# Side-chain substitutions in an antibody Fv directed at an insect peptidylprolyl isomerase

Target sequence: MVKKTLQGGVAIEDLKIGNGPVAKPGRMVSVYYIGRLKQNNKSFDSTQQGPGFKFRLGSNEVIKGWDLGVAGMKVGGKRKIVCPPHMAYGSKGSPPVIPPNSTLVFEVELKGVN

Starting Fv: VH: QVQLVQSGAEVKKPGSSVKVSCKASGYSFRVSWIHWVRQAPGQGLEWMGVIFQGLGVQDYNQRFKGRVTITADESTSTAYMELSSLRSEDTAVYYCARLQIFTRAFNYWGQGTLVTVSS VL: DIVMTQTPLSLSVTPGQPASISCRSSRSLLDSGGTNDLHWYLQKPGQSPQLLIYKASSLAIGVPDRFSGSGSGTDFTLKISRVEAEDVGVYYCSQFLELPLTFGQGTKLEIK

Backbone model:
């Protein structure tokens, strides 16, 4: 398993390499995920069933850490993505569930690329 | 398919309380933001409060001065909003809505529950 | 509280013509990551609100591309390039940068 640090300090670790289409900027992707606060390991959001959460990669529709961290995944893959605050919700957080200056940890499974 | 289904319309007298339910299906309620928003006849939208059961978070709009209580039952995937000491100006359609963390916007809304407060 | 002000409050448009709605916030909605916490909803007659645009300019799933959003900081615009009959309703902007969540007063769009 290879751990990488991407731009802005975003850390990724592939838990499983997929064998399907690659998530590229500009493409619609569908994911399952669990997001947790690093400080207490409590989940603040998830999508783990149904058609998944869909977004256009690289289009600022999600936090910056996701636009960087999901890129390059292949369908069927699972990736841990650690987003420092400035690549997530920064000094303001996302009240009331994400405090200021929170590092977020995600496990993301790529379900589809369109 | 994600759906939010609310309880039926109610007619209440001033000074009483109303409890509106919002049943979630098609997703995990435990890790979902459920907000309550109301709309008086011919008026705009007014945020009432939020619950996020998985983190034990509740927050209320101070305009209701402690008259609103939002709760949830994980076993039935149902959120509740109770408004006490009802006044005629509380006549409104009451909506529940799920917020998505990345968009920070309401991606699913209940059908609304009309509460009429009449003397 | 962040105050959201919409103009105009009412808009009457000939089908096929463009429409533009402004939303102004009392404080900047731009976060440190460079995204704006400004969202647009449409409430069609007799229906619940539906999300049109989030983060100022991103279209929600299923929203036609004749809708667009722009702006940053305190001044935002929703545009419809060619108004259709199904676009009738009340448009609301909103923010959730801070609690309490607040909405604009609404802009009623009608077909003339």

The site on this peptidylprolyl isomerase comprised a hydrophobic pocket (target Y33, F53, V62, I63, W66 and F106) bordered by the F44–T47 strand, the N60–V62 loop and the Y89–I98 loop. Heavy-chain CDR-H3 initially reached into the pocket, while the other contacts lay around it. Each chain is numbered sequentially.

All structures and binding outcomes were computed, not measured. Each trial was compared with the parent, meaning the best design up to that point.

## The pocket and its rim

In trial 1, light-chain Y54T/K55I appeared neutral for predicted binding. Framework residue Y54 had packed against and hydrogen-bonded to target E61, whereas threonine made no stable contact. Position 55 in CDR-L2 remained peripheral. The tyrosine contact therefore seemed dispensable in this setting, and the parent was kept.

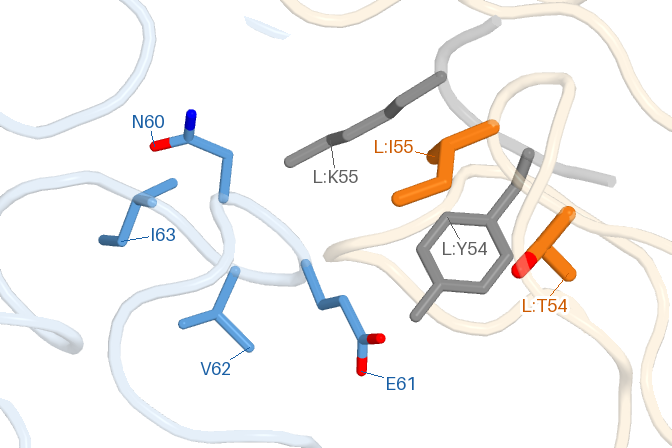
Light-chain Y54T/K55I beside target N60–I63, with old side chains in gray, new ones in orange and target residues in blue, as in all close-ups. Only one of the repeated predictions is pictured each time, with dashes for its possible hydrogen bonds; the discussion ignores those that don't recur across predictions.

In trial 2, the variant with heavy-chain F52E/V57W/Q100L and light-chain L30E was modelled as a weaker binder. It could not be placed reliably on the target. In CDR-H2, F52 had rested on target F44 and V97, a nonpolar patch that would plausibly disfavor glutamate, but no single mutation could be blamed.

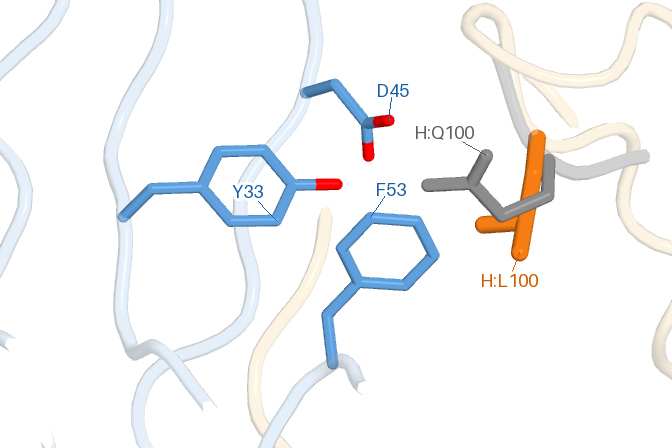
Heavy-chain Q100L with target Y33, D45 and F53.

For the binder carrying heavy-chain Q100L/I101Q in trial 3, predicted association was favored over the parent. In CDR-H3, L100 still packed on target F53 but lacked the glutamine's hydrogen bond to target Y33. Q101 retained the D45 contact and a backbone hydrogen bond to target Y89, while shedding the isoleucine's other packing. These contacts did not explain the gain. Both mutations were carried forward.

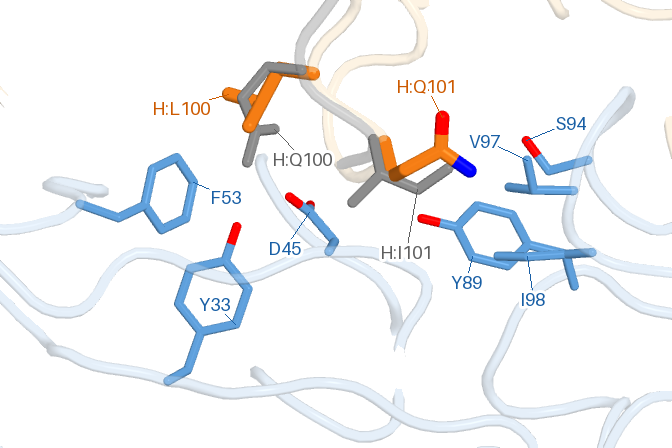
Heavy-chain Q100L/I101Q with target Y33, D45, F53, Y89 and neighbors.

In trial 4, heavy-chain L55Y/D59S/Q101E/F102Y was predicted to bind far worse, and no dependable complex emerged. Glutamate at 101 would have put a negative charge beside target D45, and tyrosine at 102 a hydroxyl in the hydrophobic pocket. Either could have been costly, as could the accompanying CDR-H2 mutations.

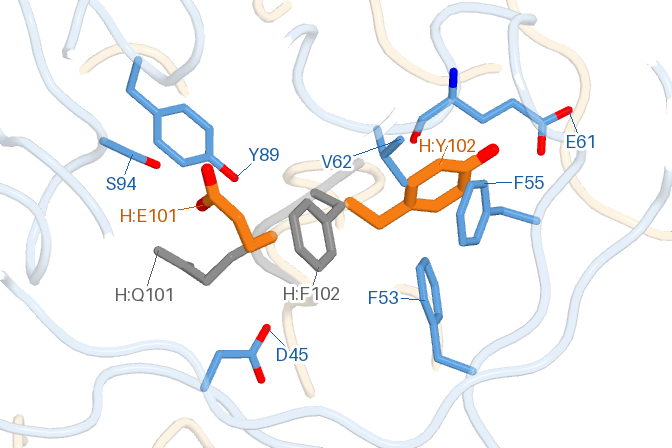
Heavy-chain Q101E/F102Y, laid onto the parent's pose, near target D45, F53, V62 and Y89.

The computed outcome of trial 5, heavy-chain Y27L with light-chain S32N, was a large loss. The binding mode became uncertain. In CDR-L1, S32 had hydrogen-bonded to the backbone of target S91, while Y27 in CDR-H1 had no persistent target contact. An effect on loop shape was possible, but the cause remained unresolved.

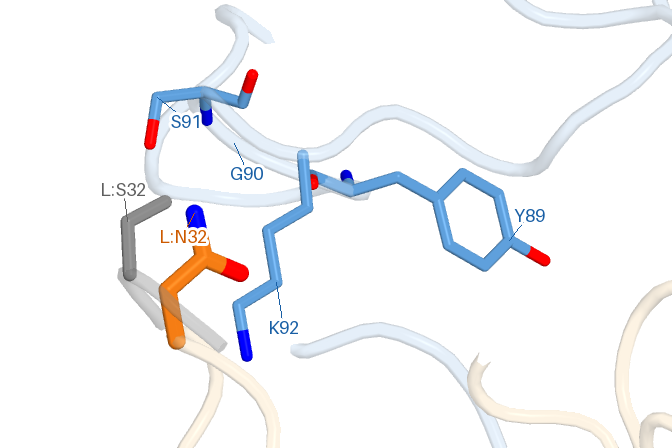
Light-chain S32N beside target Y89–K92.

The trial 6 variant, heavy-chain V31I/S32H/F102I with light-chain T35R, was expected to bind more tightly than the parent. The pose shifted. I102 packed on target Y33, F53, V62 and W66, losing the phenylalanine's contacts with I63 and F106 but adding a backbone hydrogen bond to target D45. In CDR-L1, where threonine had made no lasting contact, R35 packed on target N60 and V62 and hydrogen-bonded to N60 and the V62 backbone. The two CDR-H1 positions made little contact. All four mutations entered the parent, their contributions unseparated.

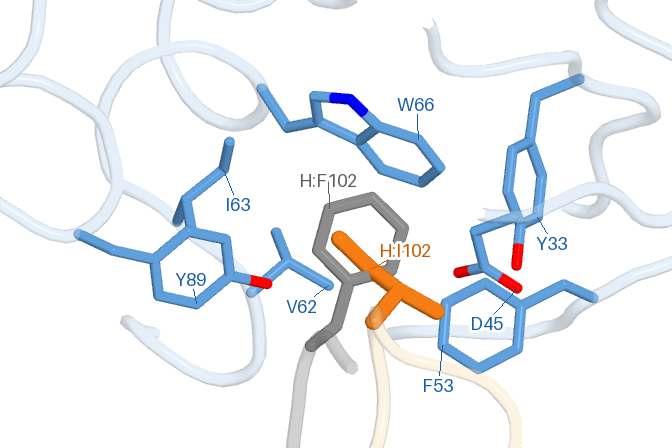
Heavy-chain F102I among target Y33, D45, F53, V62, W66 and neighbors.

## The flanking loops and CDR-H3

In trial 7, heavy-chain S28I with light-chain S32G/R35D/L99K appeared to hurt predicted binding severely. D35 only grazed target N60, and the arginine's hydrogen bonds disappeared. Aspartate is short and cannot normally donate such bonds, which may explain part of the loss. The other mutated positions touched the target lightly or not at all.

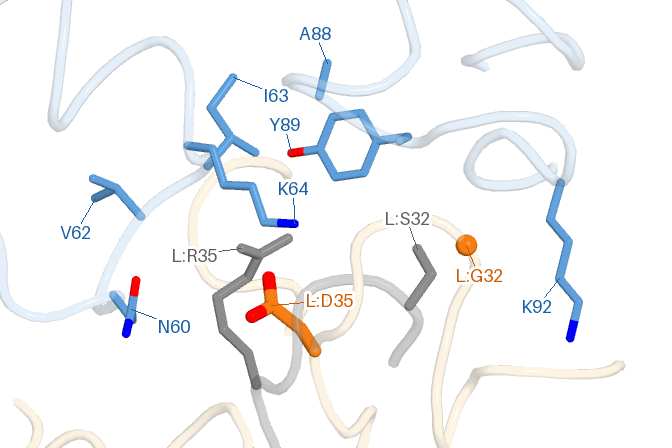
Light-chain S32G/R35D near target N60, V62, Y89 and K92.

In trial 8, the variant with heavy-chain Y27N/G54S/L100N and light-chain L99F was modelled as a much weaker binder. N100 hydrogen-bonded to target Y33, N27 packed on target Q49, and F99 met target P95 and P96, all replacing slight contacts. However, backbone hydrogen bonds from heavy-chain 54 to target K42 and heavy-chain I102 to target D45 were lost. The new contacts apparently did not compensate.

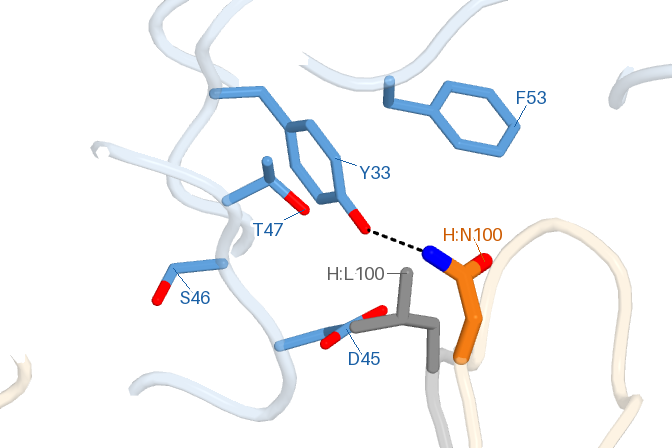
Heavy-chain L100N with target Y33, D45–T47 and F53.

For the binder carrying heavy-chain I102M and light-chain S58I in trial 9, predicted association was favored. Flexible, nonpolar methionine preserved the isoleucine's pocket contacts and backbone hydrogen bond. In CDR-L2, I58 packed on target E61 without the serine's hydrogen bond, while light-chain K55 gained one to the E61 backbone. The source of the improvement was unclear, and both mutations were retained.

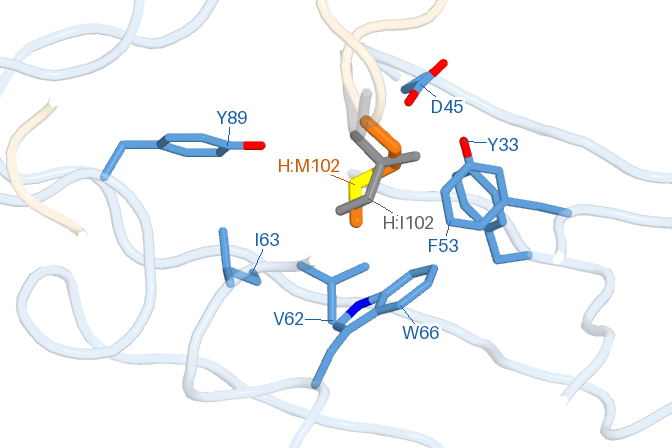
Heavy-chain I102M among target Y33, D45, F53, V62, W66 and neighbors.

In trial 10, heavy-chain W33V/Q101R/M102Y/T103V was predicted to bind far worse. R101 formed a salt bridge with target D45, and Y102 contacted more of the pocket, but the pose shifted and the glutamine's hydrogen bonds to target Y89 and S94 were gone. V33 lost the tryptophan's contacts with target F44, P96 and V97, and V103 no longer packed on target F53. Attractive local chemistry thus did not guarantee a better interface.

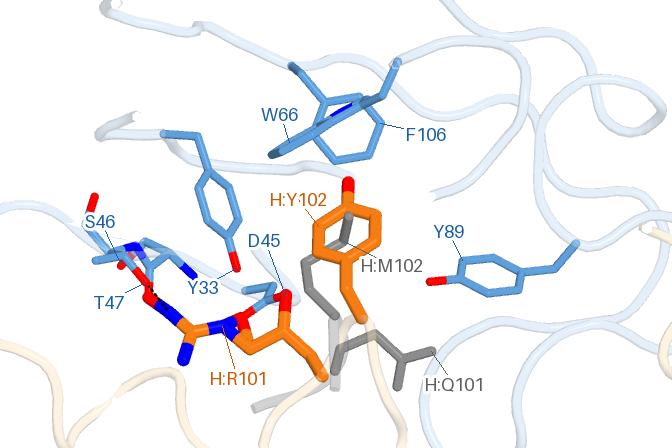
Heavy-chain Q101R/M102Y with target Y33, D45–T47, W66, Y89 and F106.

The computed outcome of trial 11, light-chain R35G/F96W, was a large loss. Glycine removed the arginine's contacts with target N60 and V62. In CDR-L3, W96 merely brushed target P96, on which phenylalanine had packed. The result was consistent with an anchoring role for R35, although the larger ring could also have interfered.

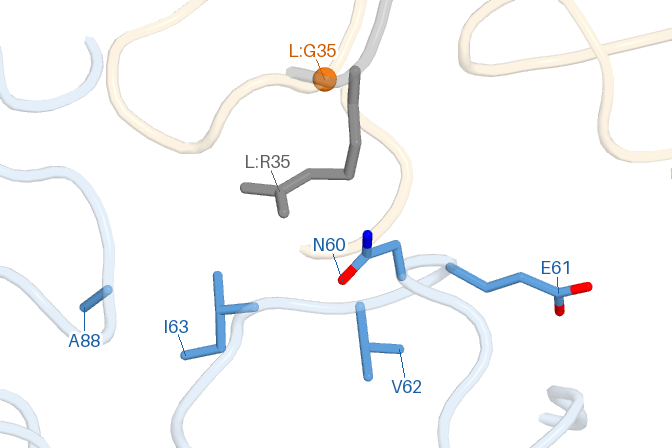
Light-chain R35G near target N60–I63 and A88.

The trial 12 variant, heavy-chain G54L/R104L, was expected to bind much more weakly. L54 gained packing on target S43, but leucine at 104 in CDR-H3 could not reproduce the arginine's hydrogen bonds to target S94 and the P95 backbone. Heavy-chain Q101 also lost its hold on target Y89, suggesting that this loop needed polar partners.

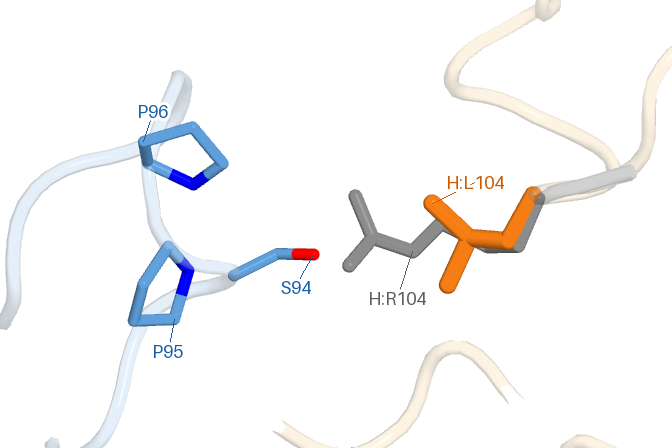
Heavy-chain R104L beside target S94–P96.

In trial 13, heavy-chain L100Y/Q101K with light-chain R35Y/I61W appeared strongly detrimental to predicted binding. No reliable pose was obtained. The mutations replaced two hydrogen-bonding residues, Q101 and R35, and added bulk near target D45–T47 and K54. Lysine's potential to pair with target D45 was evidently insufficient in this combination.

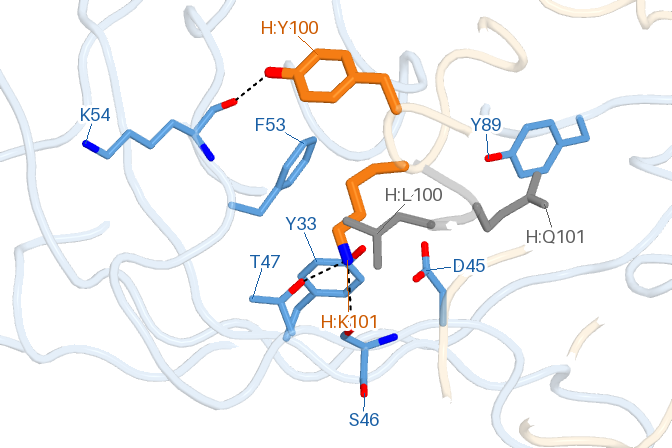
Heavy-chain L100Y/Q101K near target Y33, D45–T47, F53, K54 and Y89.

In trial 14, the variant with heavy-chain T103I and light-chain S32A was modelled as roughly equal to the parent. Isoleucine packed on target F53 as threonine had, and alanine, like serine, scarcely reached target Y89. Added hydrophobicity brought no evident benefit, and neither mutation was adopted.

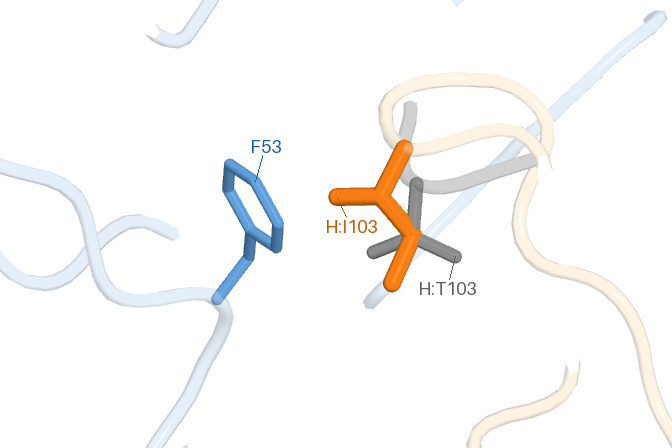
Heavy-chain T103I against target F53.

## CDR-H2 and the surrounding surface

For the binder carrying heavy-chain F52H in trial 15, predicted association was favored over the parent. Phenylalanine had packed on target F44 and V97. Histidine kept the V97 contact and hydrogen-bonded to the F44 backbone, suggesting that a ring able to donate a hydrogen bond suited this strand edge. The mutation was tested alone, so the gain was attributable to it, and it was carried forward.

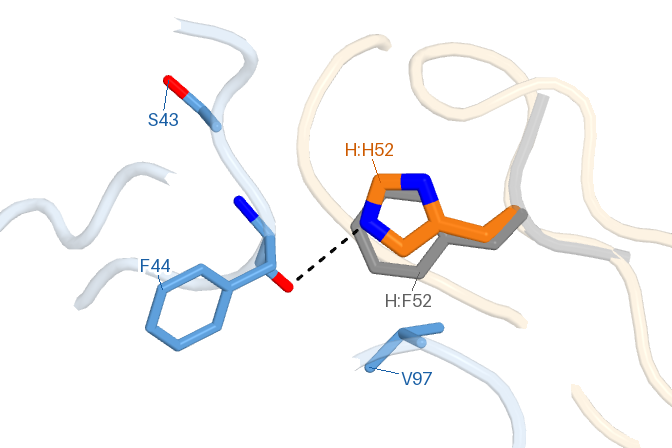
Heavy-chain F52H with target S43, F44 and V97.

In trial 16, heavy-chain V50L/R104N with light-chain Y54F/K55D was predicted to bind far worse, with no well-defined pose. Asparagine may have been too short to replace the arginine's bonds to target S94 and P95, and D55 could have been repelled by target E61. Heavy-chain V50 and light-chain Y54 had made only marginal contacts.

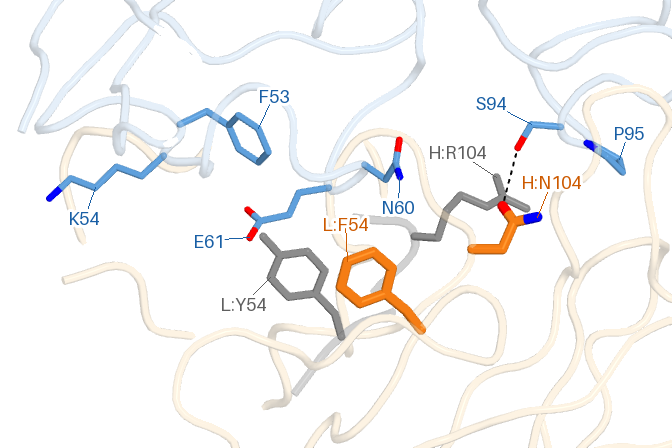
Heavy-chain R104N and light-chain Y54F near target F53, K54, N60, E61, S94 and P95.

The computed outcome of trial 17, heavy-chain W33A/G54E/M102I with light-chain L97Y, was a gain. E54 packed on target K42 and S43 and hydrogen-bonded to the S43 backbone, where glycine had hardly made contact. Y97 in CDR-L3, replacing a peripheral leucine, packed on target K92 and formed a backbone hydrogen bond to it. I102 traded contacts with target V62 and F106 for Y33 and a backbone bond to D45. A33 gave up the tryptophan's packing on target P96 and V97, but heavy-chain I31 now paired backbone to backbone with target D45, perhaps because the smaller residue allowed a closer approach. All four mutations were kept.

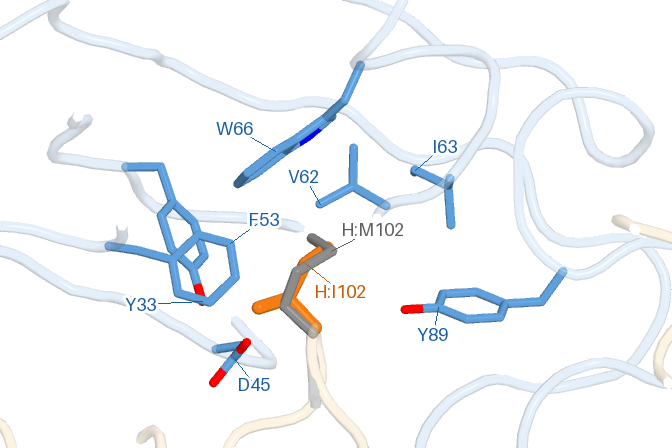
Heavy-chain M102I among target Y33, D45, F53, V62, W66 and neighbors.

## Requirements of the site

The trial 17 design was the best overall, with a confidently modelled interface and far better predicted binding than the starting Fv. It carried heavy-chain V31I/S32H/W33A/F52H/G54E/Q100L/I101Q/F102I and light-chain T35R/S58I/L97Y.

Final Fv: VH: QVQLVQSGAEVKKPGSSVKVSCKASGYSFRIHAIHWVRQAPGQGLEWMGVIHQELGVQDYNQRFKGRVTITADESTSTAYMELSSLRSEDTAVYYCARLLQITRAFNYWGQGTLVTVSS VL: DIVMTQTPLSLSVTPGQPASISCRSSRSLLDSGGRNDLHWYLQKPGQSPQLLIYKASILAIGVPDRFSGSGSGTDFTLKISRVEAEDVGVYYCSQFYELPLTFGQGTKLEIK

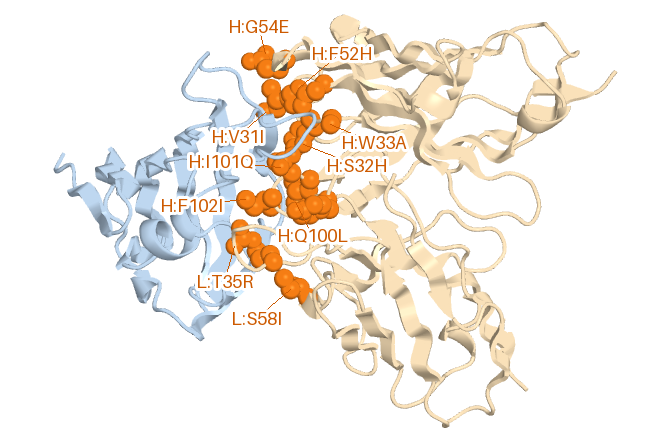
The final complex, with the target in pale blue, the binder in pale orange and side chains that differ from the start as orange spheres.

The predictions favored a nonpolar side chain, isoleucine or methionine, at heavy-chain 102 in the pocket, with heavy-chain L100 and T103 against target F53. Around this core they favored hydrogen-bonding residues: heavy-chain Q101 between target D45 and the Y89–I98 loop, heavy-chain R104 at target S94, light-chain R35 at target N60 and V62, and heavy-chain H52 at the F44 backbone. Heavy-chain I31, H32 and E54 extended the bonding along target S43–S46, while heavy-chain L55 and light-chain Y97 supplied packing on either side.

Variants with a charged residue at heavy-chain 101, tyrosine at heavy-chain 102, or a replacement for either arginine were consistently disfavored. Because each carried other mutations, these remain inferred cautions. Overall, the predictions favored a hydrophobic core ringed by hydrogen bonds, many to the target's backbone, over simply adding bulk or complementary charge.